# Antibody Fv variants against a Clostridium SHSP domain

The starting design was an antibody Fv modelled against the strands of an SHSP domain-containing protein from Clostridium.

Target sequence: MKENLLDLNKLNKNKNPIINIVDKDKFYDIYIFLQDLTKEEILIKYVNNFLVLNLSLKSKENLLYKFKRIFYLKNVDIDRVQNSVHANLVYIKIPKGS

Starting design: VH: EVQLVQSGAEVKKPGSSVKVSCKASGGFKDPPVISWVRQAPGQGLEWMGGILVRIGRTNYAQKFQGRVTITADESTSTAYMELSSLRSEDTAVYYCARHDLDKNDGVTSWGQGTLVTVSS VL: NFMLTQPHSVSESPGKTVTISCTRSSGSIGSGTIYWYQQRPGSAPTTVIYRNDKRPSGVPDRFSGSIDSSSNSASLTISGLKTEDEADYYCQSSDFARVLWVFGGGTKLTVL

The two are predicted to dock like this:
């Protein structure tokens, strides 16, 4: 159950991606800090003003971790979303519509 | 093509502070990561710290923690580095350098450098 | 954290090939993104290799970069050396998530 209190807290912090969203005039900027995980797959869907972000991330030991996050973002132009991967940082640029 | 234009050379007394600016001619529309790097006469490049501008995330080299502050102003597309408690060994050329996160080429852009001389 | 070690100097004749190494002291060389900079006296550095092995527009194809995981190092190779290649060369590892740069000590290239 409780193997090590300090180890559990470190594991949770190190494995959960930290996500920052900045709402700019013509874009949403999303920063995803993967910590010690690497990106395996990013799936982005937009339904009824909800951005659904599905992340498949892999550890050094080749263990797969899946994370799902949902954000209420108005006026997303889903067809023009771009992303770039910089090792353990993922940047997603989400243009707004008219 | 992004150009970085830094503020002019400064002569400072020991114990004072200096604040060097770095203006991006292309603006901060592309999300920049800006680092400050110095080079003392005859020495190599020394990283001081950097900022992920859009979210204000900073990190500093341990050597400079407590003496350096890096900030950015998106409205003027300008980054700043302030170094306090100046000593003679802080005499150096100070560079800003930039990466843009949304650009595939990822080429580092360098400012022209700012000479800071610390003398009595 | 870690250090990047470069030879202090290298020299070679025009037309020959030189390789400048950049060895990481701890952790994997692949954990960061490697850049190589050229600096001539009195000038700001310029990028000759970005993202491990890519050349910016305007950099001759005789400049190449590589990563060797087994030796935990990066390398800059300059073939067909010209006298204009005489400069200081720095490797740098970038960790974008941590906003952390590490520079190698620099290598003075002399073209005899």
């Amino acid at each position: 159950m409780k193997e090590n209190l300090l180890d559990l807290n470190k594991l949770n912090k190190n494995k959960n991606p930290i996500i920052n969203i900045v709402d700019k005039d013509k874009f949403y900027d999303i920063y995803i800090f993967l910590q010690d995980l690497t990106k395996e797959e990013i799936l982005i869907k937009y339904v009824n003003n909800f951005l659904v972000l599905n992340l498949s991330l892999k550890s050094k030991e080749n263990l797969l971790y899946k994370f799902k996050r949902i954000f209420y973002l108005k006026n997303v132009d889903i067809d023009r979303v771009q992303n770039s991967v910089h090792a353990n940082l993922v940047y997603i640029k989400i243009p707004k519509g008219s | 093509e992004v150009q970085l234009v830094q503020s002019g050379a400064e002569v400072k007394k020991p114990g004072s502070s200096v604040k060097v600016s770095c203006k991006a001619s292309g603006g901060f529309k592309d999300p920049p990561v800006i680092s400050w790097v110095r080079q003392a006469p005859g020495q190599g490049l020394e990283w001081m710290g950097g900022i992920l501008v859009r979210i204000g995330r900073t990190n500093y080299a341990q050597k400079f923690q407590g003496r350096v502050t890096i900030t950015a102003d998106e409205s003027t597309s300008t980054a700043y580095m302030e170094l306090s408690s100046l000593r003679s060994e802080d005499t150096a050329v100070y560079y800003c350098a930039r990466h843009d996160l949304d650009k595939n080429d990822g080429v580092t852009s360098w400012g022209q450098g700012t000479l800071v001389t610390v003398s009595s | 954290n870690f250090m990047l070690t470069q030879p202090h100097s290298v020299s070679e004749s025009p037309g020959k090939t030189v390789t400048i190494s950049c060895t990481r002291s701890s952790g994997s060389i692949g954990s960061g993104t490697i850049y190589w900079y050229q600096q001539r006296p009195g000038s700001a550095p310029t990028t000759v290799i970005y993202r491990n092995d890519k050349r910016p527009s305007g950099v001759p194809d005789r400049f190449s970069g590589s990563i060797d995981s087994s030796s935990n190092s990066a390398s800059l190779t300059i073939s067909g050396l010209k006298t204009e290649d005489e400069a200081d060369y720095y490797c740098q590892s970038s960790d974008f998530a941590r906003v952390l740069w590490v520079f190698g000590g620099g290598t003075k290239l002399t073209v005899l």

All structures and effects on binding were computed, and none was checked by experiment. Numbering runs sequentially along each chain. Binder residues are marked heavy or light, and unmarked residues belong to the target.

Heavy L101 in CDR-H3 sat among Y31, H86, L89 and Y91, its backbone hydrogen-bonded to S84 and H86. In CDR-H2, heavy L52 and heavy I55 covered Y31 and F33, heavy R57 lay against F33, and heavy R54 formed a salt bridge with D29. Heavy P31 touched Y91. From CDR-L3, light F96 met H86 and L89, while light A97 met F33 and N88. Each variant was made from the best design so far, the parent, and compared with it.

## CDR-L2 and CDR-L1

The light K54E variant showed essentially unchanged binding in the prediction. Neither side chain made a steady target contact from this CDR-L2 position, which probably explains why reversing the charge mattered little. The substitution was not kept.

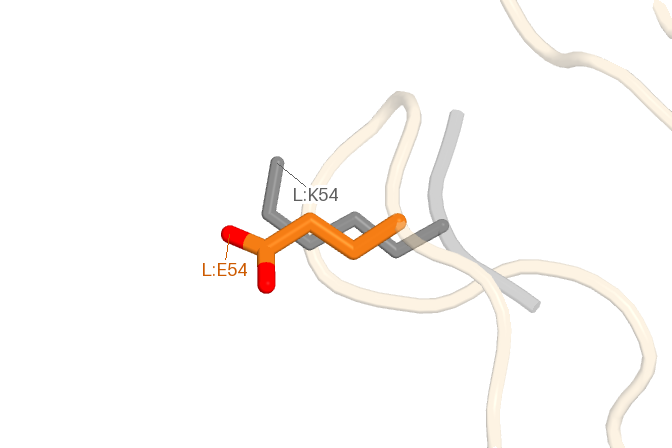
Light K54E, with no target residue near enough to draw; close-ups show old side chains in gray, new ones in orange and target residues in blue. Only one of the repeated predictions is pictured each time, with dashes for its possible hydrogen bonds; a bond that most other predictions lack is treated as absent in the text.

Light T33L was predicted to give a better binder. The CDR-L1 threonine had made no lasting contact, whereas leucine rested against H86 and A87. Hydrogen bonds also appeared from light R51 to H86 and from the light A97 backbone to N88. The larger nonpolar side chain plausibly filled a gap and settled the neighbouring loops. This variant became the parent.

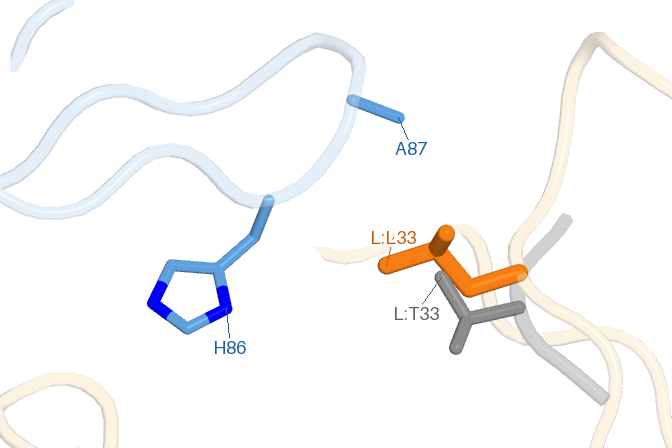
Light T33L with target H86 and A87.

## CDR-H2 and CDR-L3 around Y31 and F33

Heavy L52K+I55N appeared to impair modelled binding severely. Both original side chains had covered the rings of Y31 and F33. The variant could not be placed reliably, so its contacts were unknown. Charged and polar groups probably suited this aromatic patch poorly, though neither substitution was tried alone.

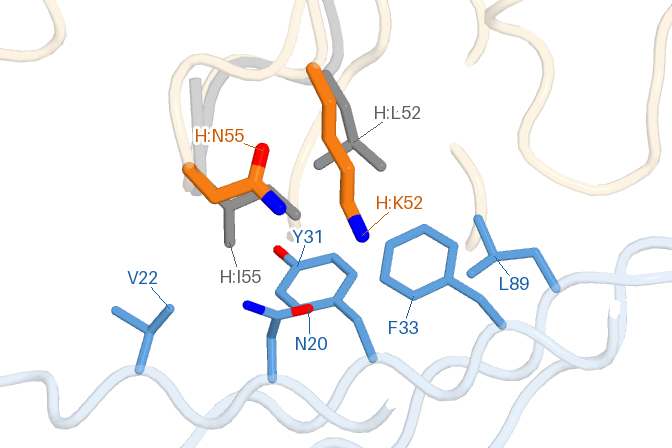
Heavy L52K+I55N laid onto the parent's pose, with target N20, V22, Y31, F33 and L89.

Swapped into the parent, light L33S+F96Y+A97S weakened predicted binding. Light S33 lost the leucine's contacts with H86 and A87, and light R51 lost a hydrogen bond to the V85 backbone. Light Y96 still met H86 and L89, while light S97 touched F33 and hydrogen-bonded to N88. Given the earlier gain from leucine, its removal was the likeliest cause, although the variant did not isolate it.

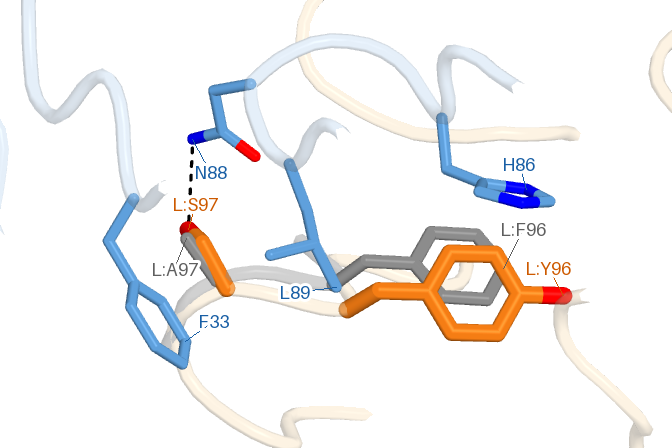
Light F96Y and light A97S with target F33, H86, N88 and L89.

Following heavy R54S+N104Q+T108V, the Fv was expected to bind less tightly. Heavy R54 had reached across V22, K24 and Y31 and paired with D29, while serine reached only Y31, forming a hydrogen bond. Heavy N104Q gave up a glancing contact with S84 and V85, and heavy position 108 stayed out of contact. Losing the D29 salt bridge may have outweighed both relief from the like charge of K24 and a new bridge between heavy D30 and K93.

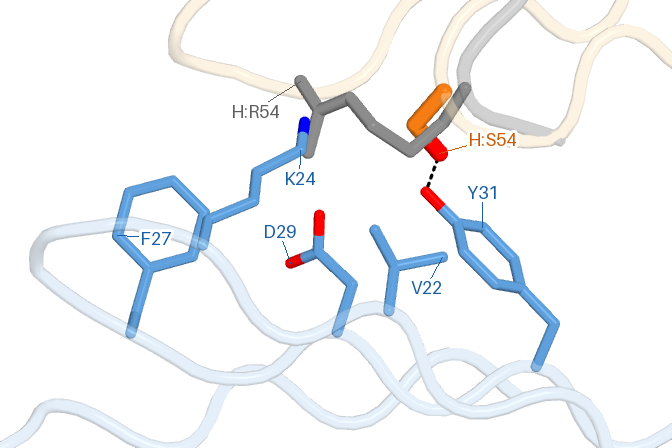
Heavy R54S with target V22, K24, F27, D29 and Y31.

The heavy K29F+R54S + light A97S variant showed poorer computed binding. Heavy F29 found a new contact with F27, and light S97 hydrogen-bonded to N88. Heavy S54 again traded the arginine's salt bridge and packing for a hydrogen bond to Y31. Two setbacks sharing this substitution suggested, without proving, that the arginine mattered.

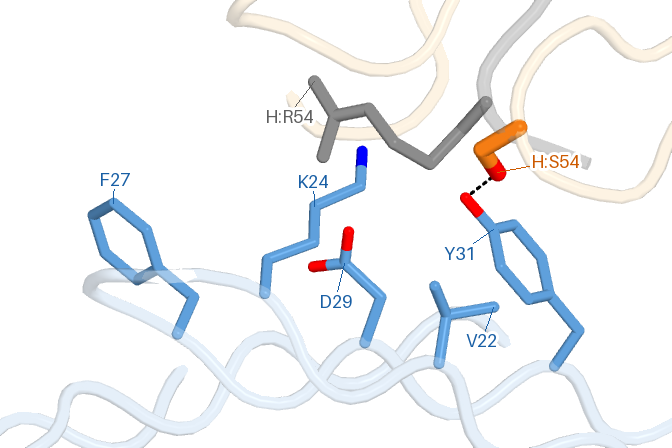
Heavy R54S in this variant, beside target V22, K24, F27, D29 and Y31.

Heavy P31I+R57T was predicted to give a far worse binder. The proline had rested on Y91 and the arginine on F33, and no dependable binding geometry emerged without them. Proline restrains a loop, and arginine can lie along an aromatic ring beyond threonine's reach, so either loss could have contributed.

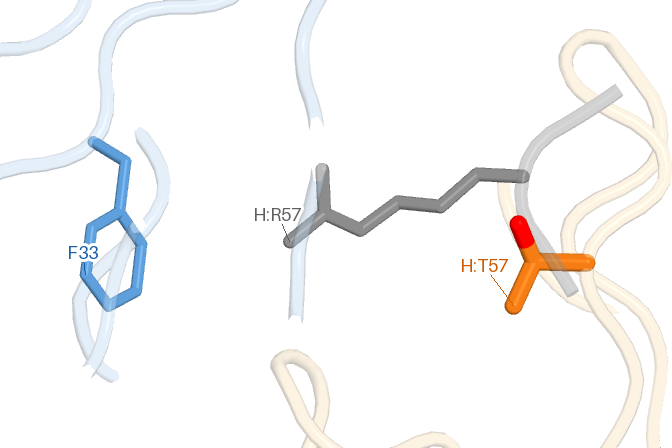
Heavy R57T with target F33.

## The loops facing H86 and N88

Heavy D100R + light D95Y appeared to impair binding in the model. Heavy position 100 only grazed H86 with either side chain. Light Y95 lost the aspartate's hydrogen bond to N88, the light A97 backbone also let go of N88, and light L33 left A87. A loosened light-chain hold may explain the result, despite a new salt bridge from heavy D30 to K93.

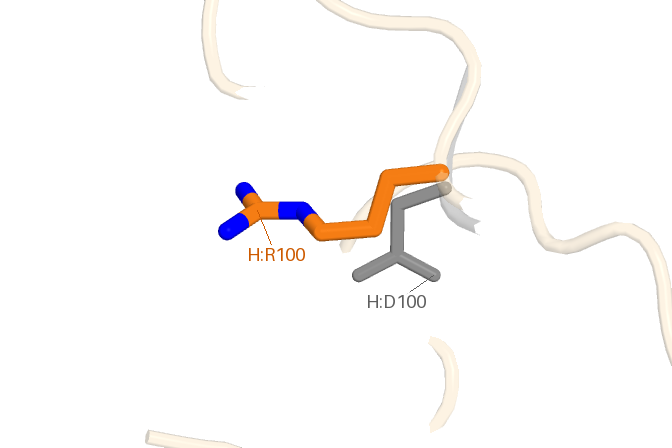
Heavy D100R, with no target residue near enough to draw.

Introduced alone, light A97K sharply reduced predicted binding. Lysine lay against F33 and N88 and hydrogen-bonded to the L34 backbone. However, the backbone hydrogen bond to N88 disappeared, as did the contact between light L33 and A87. The long, charged side chain probably could not fit here without disturbing its neighbours.

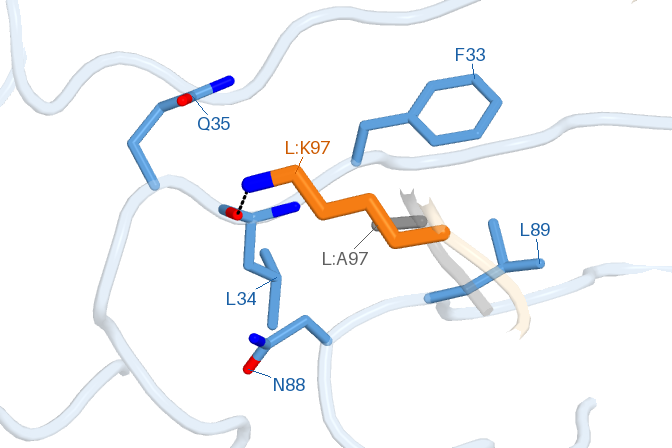
Light A97K with target F33, L34, Q35, N88 and L89.

After heavy L101Y + light D95S+A97V, the Fv was expected to bind much less tightly. The substitutions replaced the leucine seated among Y31, H86, L89 and Y91, along with two residues hydrogen-bonded to N88. Tyrosine may have been too bulky for the leucine's site, but the variant's placement was too uncertain to show new contacts or assign a cause.

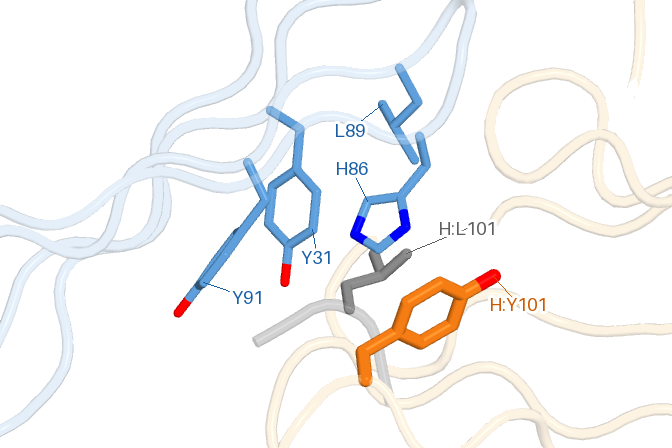
Heavy L101Y laid onto the parent's pose, with target Y31, H86, L89 and Y91.

The heavy N104P + light S31W+A97S variant showed better predicted binding. Light W31 lay against K60, which serine had only brushed, and an indole ring is a good partner for lysine. Light S97 kept the backbone bond to N88 and added hydrogen bonding to the target backbone, including at Q35, which light R98 now also touched. Heavy P104 made no steady contact, where asparagine had skimmed S84 and V85. The credit could not be divided, particularly as light A97S had also appeared in two poorer variants. All three substitutions were carried forward.

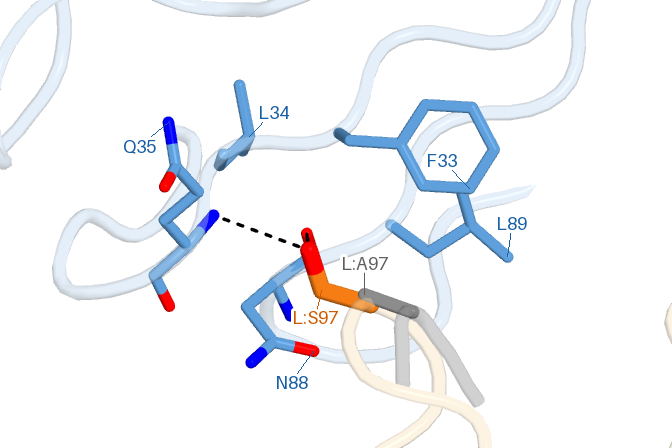
Light A97S with target F33, L34, Q35, N88 and L89.

## CDR-H3 against the strands

Heavy D100Y was modelled as a probably weaker binder. Aspartate and tyrosine each made only marginal contact with H86, so the contacts did not explain the difference. The aspartate may have helped to shape CDR-H3.

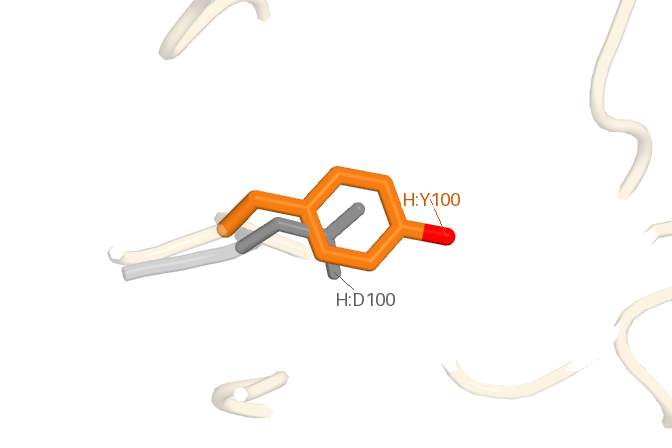
Heavy D100Y, with no target residue close enough to show.

Heavy L101Q appeared to impair computed binding greatly. Glutamine retained only the H86 contact, losing Y31, L89, Y91 and the backbone hydrogen bonds. The Fv shifted, taking heavy P31 off Y31 and heavy R54 away from V22 and K24. This single substitution suggested that a nonpolar side chain here anchored the wider interface.

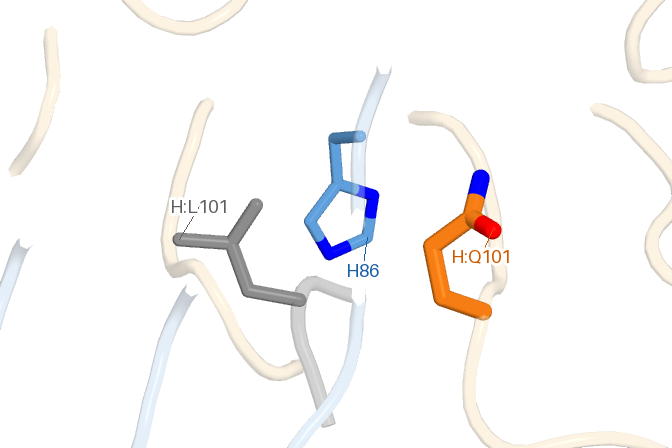
Heavy L101Q with target H86, the parent laid onto the variant's pose.

Placed in the parent, heavy I55L+L101N caused a large drop in predicted binding. Heavy I55 had touched N20, Y31 and F33, and heavy L101 had filled its largely aromatic site. The variant yielded no trustworthy model of the complex. Another polar amide at heavy position 101 was the likely problem, leaving the effect of the milder heavy I55L unresolved.

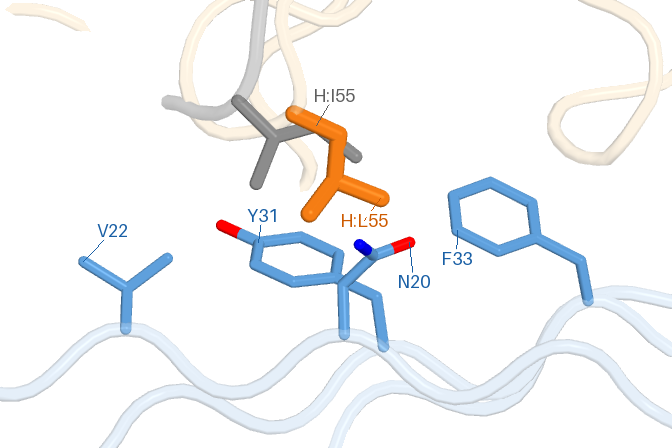
Heavy I55L laid onto the parent's pose, with target N20, V22, Y31 and F33.

## The rim of the interface

Following heavy D30S + light V99I, the Fv was expected to bind more tightly. Neither position, in CDR-H1 and CDR-L3 respectively, held a steady target contact before or after, and heavy R54 lost its contact with V22. The contacts therefore offered no explanation for the gain. Both substitutions were kept.

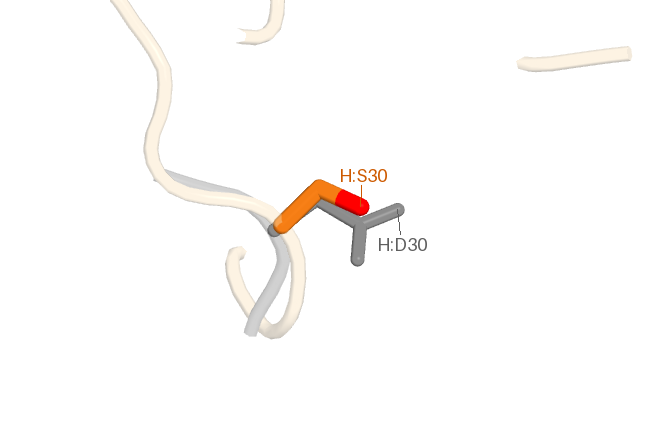
Heavy D30S, with no target residue near enough to draw.

The light W31K+R98Y variant showed poorer binding in the prediction. Light K31 exchanged the tryptophan's contact with K60 for a salt bridge to D36. Light Y98 stayed against Q35 but lost the arginine's own bridge to D36. In effect D36 changed partners while the packing on K60 disappeared, which may account for the net loss.

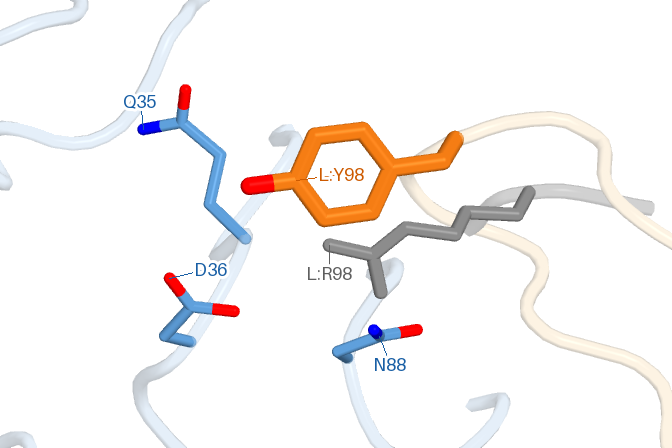
Light R98Y with target Q35, D36 and N88.

## The whole interface

The best design carried heavy D30S+N104P and light S31W+T33L+A97S+V99I. It was predicted to bind far better than the starting design, and its interface was modelled with confidence.

Final design: VH: EVQLVQSGAEVKKPGSSVKVSCKASGGFKSPPVISWVRQAPGQGLEWMGGILVRIGRTNYAQKFQGRVTITADESTSTAYMELSSLRSEDTAVYYCARHDLDKPDGVTSWGQGTLVTVSS VL: NFMLTQPHSVSESPGKTVTISCTRSSGSIGWGLIYWYQQRPGSAPTTVIYRNDKRPSGVPDRFSGSIDSSSNSASLTISGLKTEDEADYYCQSSDFSRILWVFGGGTKLTVL

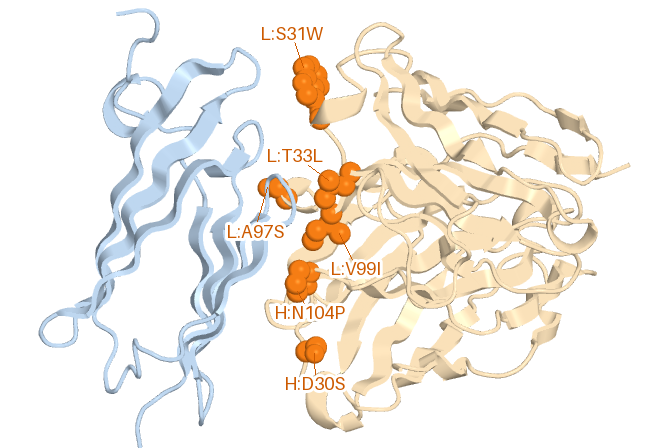
The final complex, with the target in pale blue, the binder in pale orange and side chains that differ from the start as orange spheres.

The predictions favored a nonpolar centre against the target's strands: leucine at heavy 101 among Y31, H86, L89 and Y91, and aliphatic side chains at heavy 52 and heavy 55 over Y31 and F33. They also favored retaining heavy P31 and heavy R57 against the aromatic rings and heavy R54 opposite D29, although that evidence came from combined substitutions.

On the light chain, the clearest preference was for leucine at position 33, against H86 and A87. Hydrogen bonds to N88 from light D95 and from a small residue at light 97 accompanied the better designs, as did light W31 on K60 and light R98 paired with D36. The predictions argued against polar amides at heavy 101, lysine at light 97 and tyrosine at heavy 100. Less directly, they disfavored extra bulk at heavy 101 and polar replacements for the aliphatic residues covering Y31 and F33.